Mutating a minibinder against a bacterial sarcosine/dimethylglycine N-methyltransferase

Target sequence: MTKADAVAKQAQDYYDSGSADGFYYRIWGGEDLHIGIYNTPDEPIYDASVRTVSRICDKIKNWPAGTKVLDLGAGYGGSARYMAKHHGFDVDCLNISLVQNERNRQMNQEQGLADKIRVFDGSFEELPFENKSYDVLWSQDSILHSGNRRKVMEEADRVLKSGGDFVFTDPMQTDNCPEGVLEPVLARIHLDSLGSVGFYRQVAEELGWEFVEFDEQTHQLVNHYSRVLQELEAHYDQLQPECSQEYLDRMKVGLNHWINAGKSGYMAWGILKFHKP

Starting binder: MDDDDNIIILQFEIAGFIDIQLYDSEDDTYYYYDPETREFIEISREEFEKQIKAAILLIRILRGEYGR

Modelled complex:
């Protein structure tokens, strides 16, 4: 079988190789929500997502208005807008999706923030910025998607000024995670592994950075994906007449994989802070 | 050169996954990626369109924009 199998294999080989050759790639959409920090398990996802941003900002509250921040993997730019509005930071957004970046620029213009926020297309493995250009680096739930997380850290070091800070969140595995345990989650984000606190600390030590803090919030993975599942279930019957049941059921399976991973004891999530002397 | 550019991949970043659909315009065939089997599954055009609609509506629900 045959032609369908051949097309599927070709697409699979493309994804496995990391090559762009032979296919048109289009990131068509997504939501601009990061993993939330929940005070209660039933609060709105948006409020918890904003609380994560606010908590990361608390880690860099010593930096004044006009601080130059680079947001690595900025998505639709929600965190950059928060930083500009509430802290007066000047934020450069780097993100690989052209669709997300155009939407980000549009939202910044509509909200009168285009003079404080700039948006750049690119990969965080090869930053299009000069050495020692930024006071603070910022990333939320994005570094996991890199094909070379060490290279991301090395590029971060290159563009970060002496005396600067790097704050980020990342869905991670524990240092003692057995092989295969997280496969149900990894399959759905097309990864072979996740980073770990130990990995990031080791690379930071090699770069001469100070490890300042890991503000561990791992239990929030369960809260967050449970809350997303609740929203899907609350709207499930409304969506059925017009939408694919197969798609909705596939999403429910994936959300349960995240919830189970969060309960496994082999995930880690929270805010990492490093300081470059 | 090559007519591999007849294959269109639609990627959605939804609810902590990367969701993928594929259209082959040369054969007029439609697929979604099943992460459980790690295979692309051929589907009808009607099902393909329903899956895209589900993705769009779910994105709006998660943004708090559904029903506005």
């Amino acid at each position: 079988m045959t032609k369908a199998d051949a097309v599927a294999k070709q697409a699979q080989d493309y994804y496995d190789s990391g090559s762009a050759d032979g296919f048109y790639y289009r990131i068509w959409g997504g939501e601009d929500l990061h993993i939330g920090i929940y005070n209660t398990p039933d609060e709105p996802i948006y409020d918890a997502s904003v609380r994560t941003v606010s908590r990361i900002c608390d880690k860099i509250k010593n930096w004044p208005a006009g601080t130059k921040v680079l947001d690595l993997g900025a998505g639709y730019g929600g965190s950059a807008r928060y930083m500009a509005k509430h802290h007066g930071f000047d934020v450069d957004c780097l993100n690989i999706s052209l669709v997300q970046n155009e939407r980000n620029r549009q939202m910044n213009q509509e909200q009168g923030l285009a003079d404080k926020i700039r948006v750049f297309d690119g990969s965080f493995e090869e930053l299009p910025f000069e050495n020692k250009s930024y006071d603070v680096l910022w990333s939320q739930d994005s570094i996991l998607h890199s094909g070379n997380r060490r290279k991301v850290m090395e590029e971060a070091d290159r563009v970060l000024k002496s005396g600067g800070d790097f704050v980020f969140t990342d869905p991670m595995q524990t240092d003692n995670c057995p092989e295969g345990v997280l496969e149900p989650v990894l399959a759905r984000i097309h990864l072979d592994s996740l980073g770990s606190v130990g990995f990031y600390r080791q690379v930071a030590e090699e770069l001469g950075w100070e490890f300042v803090e890991f503000d561990e919030q791992t239990h929030q993975l369960v809260n967050h994906y449970s809350r997303v599942l609740q929203e899907l279930e609350a709207h499930y019957d409304q969506l059925q007449p017009e939408c694919s049941q197969e798609y909705l059921d596939r999403m429910k399976v994936g959300l349960n994989h995240w919830i189970n991973a969060g309960k496994s004891g082999y995930m880690a999530w929270g805010i990492l802070k490093f300081h470059k002397p | 050169m090559d007519d591999d550019d007849n294959i269109i991949i639609l990627q959605f970043e939804i609810a902590g996954f990367i969701d993928i659909q594929l259209y082959d315009s040369e054969d007029d065939t439609y697929y979604y990626y099943d992460p459980e089997t790690r295979e692309f599954i051929e589907i009808s055009r009607e099902e393909f369109e329903k899956q895209i609609k589900a993705a769009i509506l779910l994105i709006r629900i998660l943004r708090g924009e559904y029903g506005r």

The site is mostly helical. It takes in the target's N-terminal helix, a loop from Ile27 to Leu33, the stretch around Arg188 and His190, and a helical face from Tyr225 to Trp258. The 68-residue binder meets it with four strands and one helix. All structures and binding outcomes here are computed, and none has been measured. Each step applies mutations to the template, the best design so far, and is compared with it.

Step 1 introduces I8L, I9V and D24R, and predicted affinity is much lower. These binder positions, on strands 1 and 2, hardly touch the target before or after. However, the pose shifts, and binder Gly16 and Ile18 lose their backbone hydrogen bonds to target Trp258, Arg188 and His190. That indirect loss may explain the drop. The template stays.

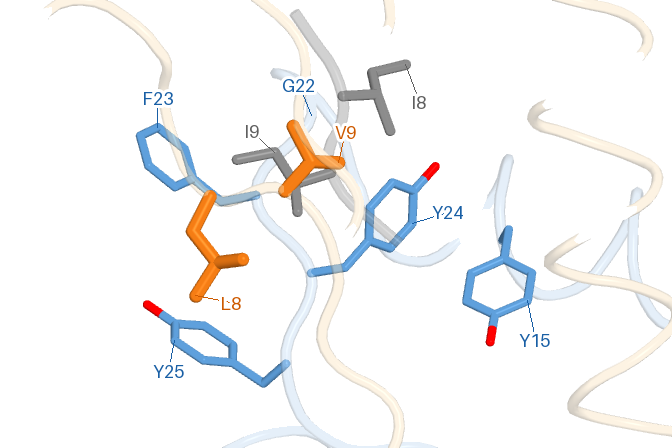
I9V and I8L near target Phe23, Tyr24 and Tyr25, with old side chains gray, new ones orange and target residues blue. These views use one predicted model apiece and draw its polar contacts as dashes; only those that persist from model to model count as bonds in the text.

With A15I, K50R and A54S, step 2 leaves predicted affinity about level. In a binder loop, Ile15 trades a backbone hydrogen bond to target Glu31 for packing against Val228. On the binder helix, Arg50 and Ser54 keep their packing and hydrogen-bond to the target backbone at Cys243 and Ser244. The pose moves, and binder Asp19 loses its bond to target Tyr247. Gains and losses seem to cancel, and nothing is kept.

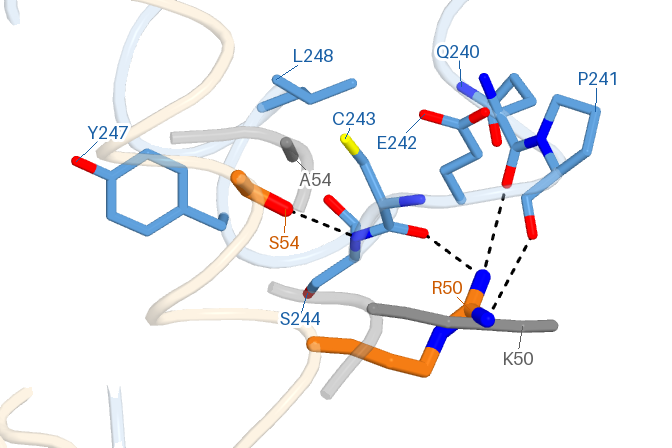
K50R and A54S beside target Cys243, Ser244 and Tyr247.

Step 3 combines G16L, F17I, Y31W and T37S, and the design is predicted to bind more weakly. Binder Leu16 adds packing against target Ile189 and Trp258, while Ile17 leaves Met251 and Trp258 for Tyr225 and Val228. Binder Trp31 moves from target Ala4 and Val7 to Lys3, and position 37 makes no lasting contact. In the shifted pose, binder Ile18 again loses its backbone bonds, a plausible cost. The set is dropped.

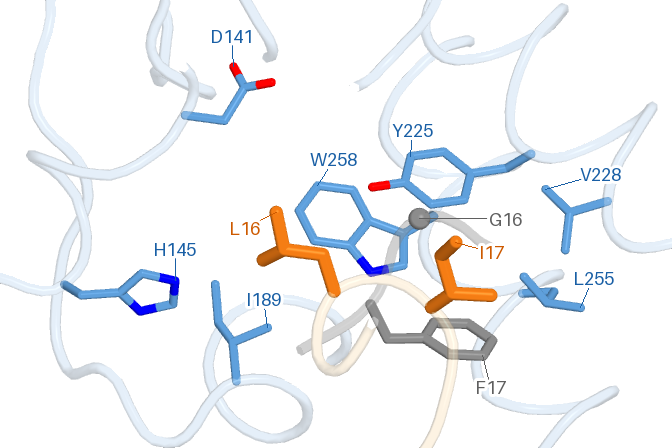
F17I and G16L near target Ile189, Val228 and Trp258, with the old binder overlaid on the new pose.

Step 4 tries I7R, L10M, Q51R and L58Y. Predicted affinity falls sharply. Binder Arg7 stays peripheral and Met10 finds target Tyr25. On the binder helix, Gln51 had hydrogen-bonded to target Arg250, whereas Arg51 sets a like charge beside it. The larger Tyr58 reaches target Val228, Leu232 and Leu239, but the pose shifts and binder Ile18 loses His190. Repulsion and crowding may both contribute, and the template is unchanged.

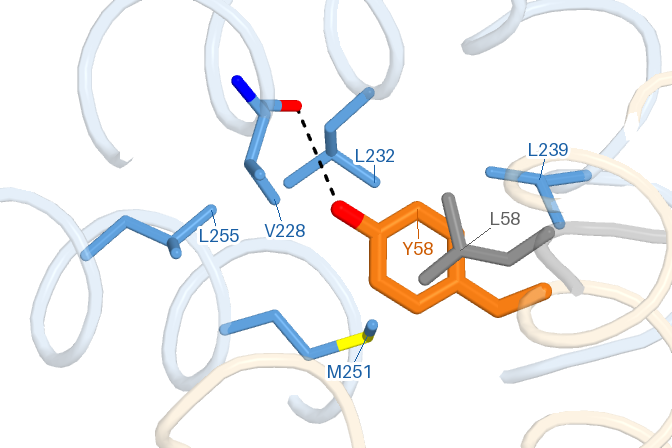
L58Y among target Val228, Leu232, Leu239 and Met251.

I9F and I14V, in step 5, make little difference to predicted affinity. Both binder positions lie on strand 1 and previously only grazed the target. Phe9 now rests against target Ala11 and Tyr15, and Val14 against Met251. These hydrophobic contacts bring no clear benefit, so neither mutation is retained.

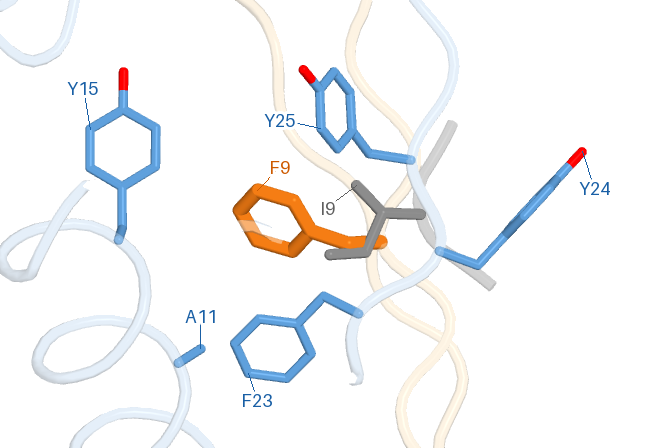
I9F near target Ala11, Tyr15 and Phe23.

After I14A, P35E, K53I and L57Y in step 6, predicted affinity is lower. Binder Ala14 makes no lasting contact. Ile53 gives up the lysine's salt bridge to target Glu242, although binder Tyr57 hydrogen-bonds there and Glu35 pairs with target Arg188. The pose shifts, separating binder Asp19 from target Arg250 and bringing binder Glu47 near the similarly charged target Glu246. Poorer charge pairing may be responsible, and the mutations are discarded.

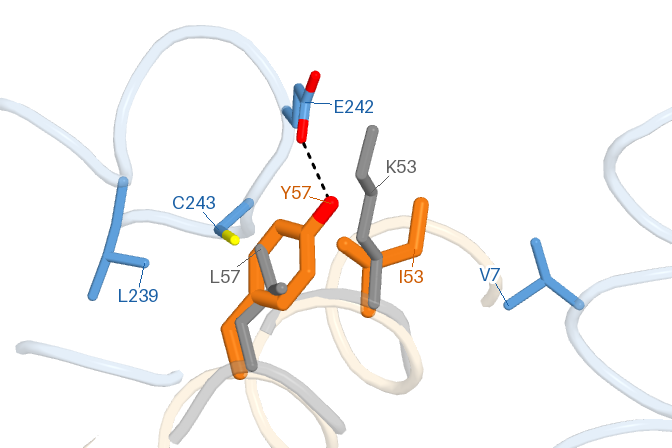
L57Y and K53I beside target Leu239, Glu242 and Cys243.

Step 7 makes I7M, I20Q and Y66T, with predicted affinity essentially unchanged. Binder Met7 remains marginal, Gln20 loses the packing against target Tyr15 and His190, and Thr66 loses that against His235 and Leu239. Either these contacts matter little, or new packing by binder Ile14 and Pro35 compensates. The template stands.

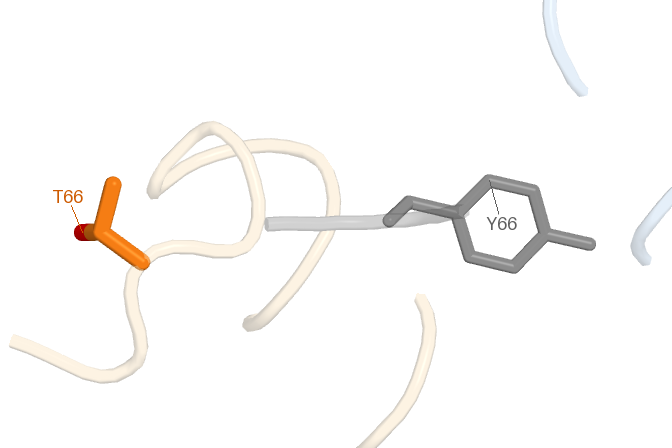
Y66T, with the old binder overlaid on the new pose and no target residue close enough to draw.

Step 8 brings Q11V and R38K, and the design is predicted to bind more tightly. On strand 1, binder Gln11 only brushed the target, whereas Val11 forms backbone hydrogen bonds with target Arg26 and Trp28. Valine favors an extended backbone, which may help this pairing. Binder Lys38 preserves the salt bridge to target Glu183. Valine is the likelier contributor, though it is not tested alone, and both mutations enter the template.

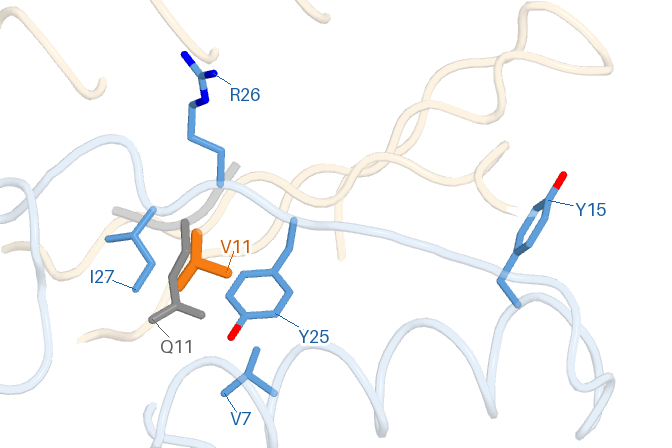
Q11V near target Tyr25, Arg26 and Ile27.

In step 9, E13V and D19N give lower predicted affinity. Binder Val13 touches target Asp32 but lacks the glutamate's salt bridge to Lys3 and backbone bond to Gly29. Neutral Asn19 still lies against target Tyr247, without the hydrogen bond to it or the salt bridge to Arg250. Binder Ile18 also loses its bond to target His190. These polar losses together probably explain the result, and the pair is set aside.

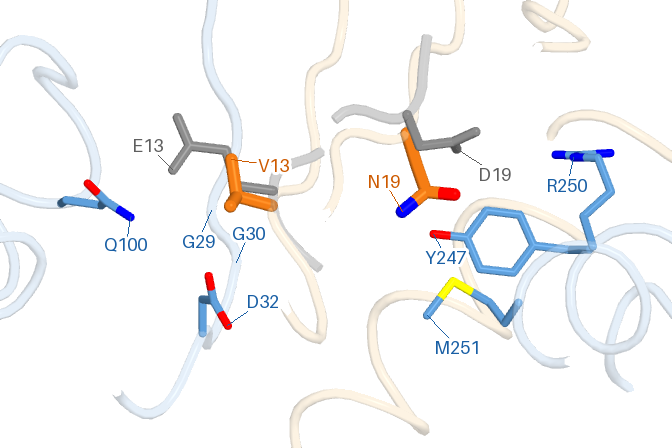
E13V and D19N with target Gly29, Asp32, Tyr247 and Arg250.

Step 10 tests D27N, E36F and A54Y, and predicted binding is far weaker. No reliable pose emerges, so only the old contacts offer clues. Binder Asp27 had no stable partner, Glu36 paired with target Arg188, and Ala54 sat against Cys243 and Tyr247. Phenylalanine cannot form a salt bridge, and tyrosine may be too large for the alanine's space. None is carried forward.

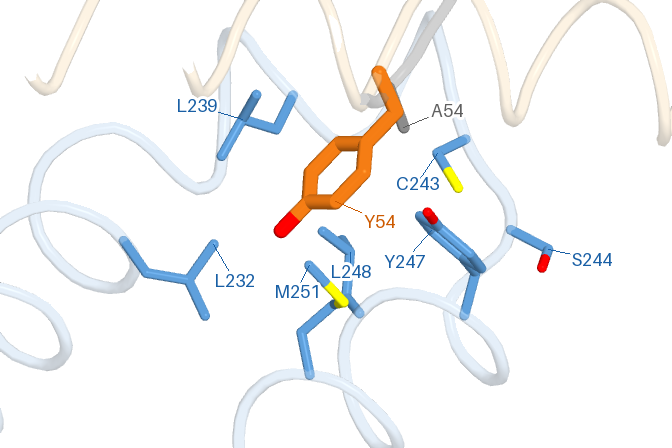
A54Y with target Cys243, Ser244 and Tyr247.

For step 11, the mutations are I9K, L10I, D24N and A55M. Predicted affinity is far lower. Binder Ile9 had packed against target Phe23 and Tyr25 and paired with the backbone of Tyr24 and Arg26, all of which Lys9 loses. Binder Ile10 leaves target Trp28, Asn24 loses a hydrogen bond to Tyr15, and Met55 only grazes Tyr247. Strand 1 appears to come unpaired as the pose shifts. The template stays.

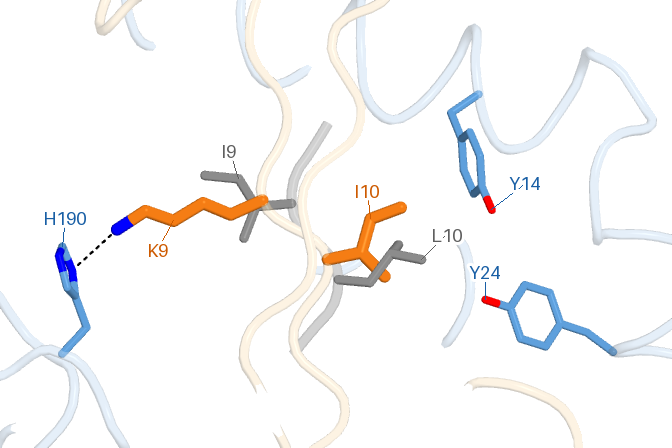
I9K and L10I with target Tyr14, Tyr24 and His190, the old binder overlaid on the new pose.

Step 12 pairs D4Y with L10K, and the design is predicted to bind more weakly. In the binder's N-terminal loop, Tyr4 exchanges a backbone bond to target Gly22 for packing against Gln10. Binder Lys10 lies against target Trp28, as leucine did. These small contact changes do not clearly explain the decline, and the pair is not adopted.

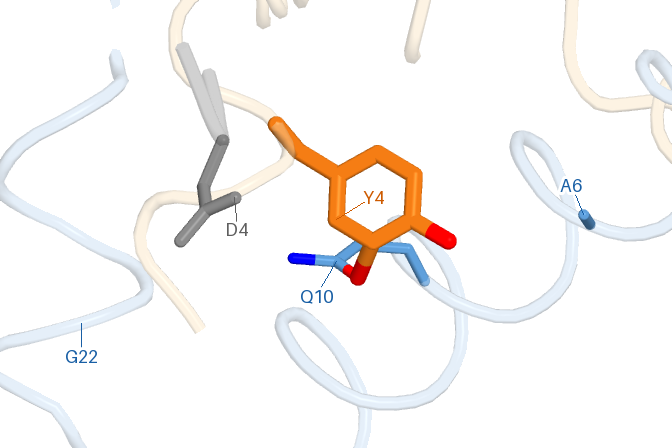
D4Y near target Ala6, Gln10 and Gly22.

Step 13 applies D4Y, I9F and Y31F, and predicted affinity is higher. Binder Tyr4 now packs against target Tyr14 as well as Gln10, and hydrogen-bonds to the Tyr14 backbone. Binder Phe9 moves from target Phe23 and Tyr25 to Tyr14 and Arg26, with a backbone bond to Trp28. Binder Phe31 gives up target Tyr15 for Val7 and Ala8. D4Y and I9F brought no gain in earlier combinations, so the aromatic rings may work together around the target's N-terminal helix. All three are kept.

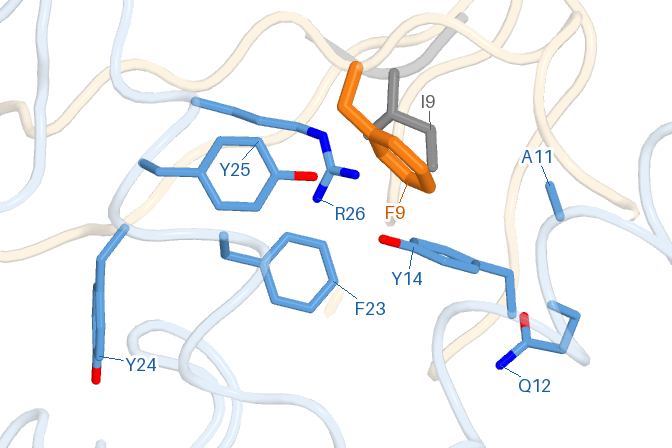
I9F near target Ala11, Tyr14 and Arg26.

With L10K, I14V, F17I and E36D, step 14 is predicted to bind more tightly. Binder Lys10 stays against target Trp28, and Val14 gains Met251. Binder Ile17 loses target Trp258 but, unlike in step 3, retains Arg188, Met251, Gly254 and Leu255. Binder Asp36 keeps the Arg188 salt bridge while losing a bond to His257. Elsewhere, binder Glu13 gains target Tyr24 and Ala15 gains Val228. The benefit may be a better overall fit, with no single mutation isolated. This becomes the template.

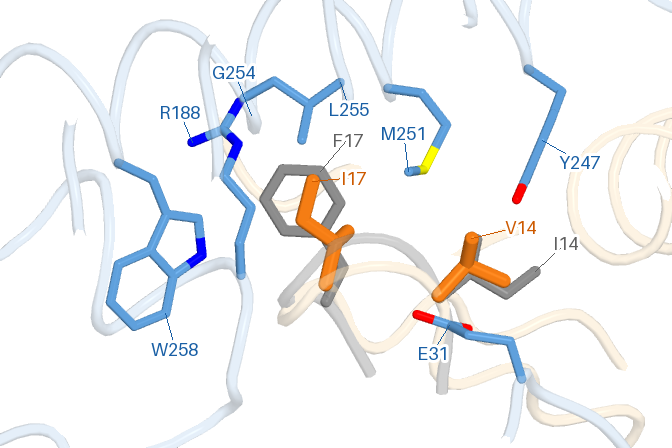
F17I and I14V near target Arg188, Met251, Leu255 and Trp258.

Step 15 makes D3E, E13V and D19N, and predicted affinity holds steady. Binder Glu3 gains a backbone hydrogen bond to target Gln10, and Asn19 again loses the Arg250 salt bridge. Binder Val13 swaps target Tyr24 for Ile27 and this time keeps its backbone bond to Gly29, which may be why the outcome differs from step 9. The template is unchanged.

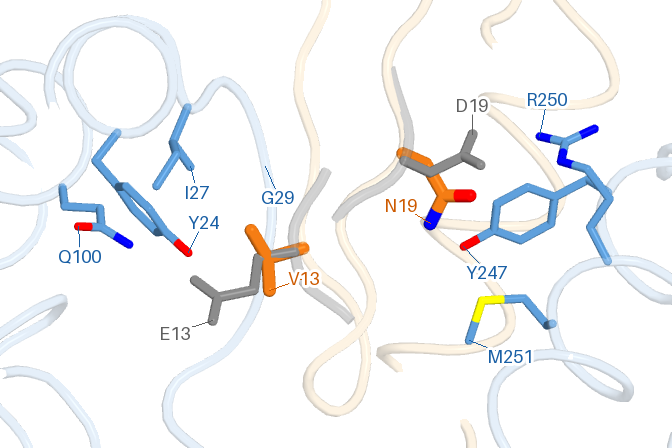
E13V and D19N with target Tyr24, Ile27, Gly29 and Arg250.

The best design comes from step 14 and carries D4Y, I9F, L10K, Q11V, I14V, F17I, Y31F, E36D and R38K. Its interface is confidently modelled, and its predicted affinity is much higher than at the start.

Final binder: MDDYDNIIFKVFEVAGIIDIQLYDSEDDTYFYYDPDTKEFIEISREEFEKQIKAAILLIRILRGEYGR

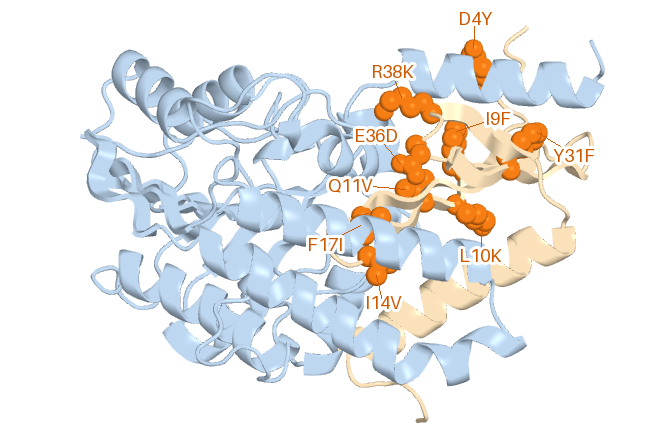
The final complex, with the target pale blue, the binder pale orange and side chains that differ from the start as orange spheres.

Against this target, the predictions favor a binder anchored through its backbone. Binder Val11 and Glu13 pair with the target loop at Trp28 and Gly29, while Ile18 bonds to target Arg188 and His190. Every step that breaks the Ile18 bond to His190 lowers predicted affinity. Around these anchors, the models favor aromatics at binder positions 4, 9 and 31 against the target's N-terminal helix, and hydrophobic side chains at 14, 17 and 58 near target Met251. They also retain an acid at binder position 36 for target Arg188, and bases at 38 and 53 for target Glu183 and Glu242. The charges at binder positions 13 and 19 are dispensable in some contexts.

The predictions argue against lysine at binder position 9, a positive charge facing target Arg250, and tyrosine at binder positions 54 or 58, although each was tried only alongside other mutations. They favor preserving the pose over adding bulk, and judging each side chain together with its neighbors.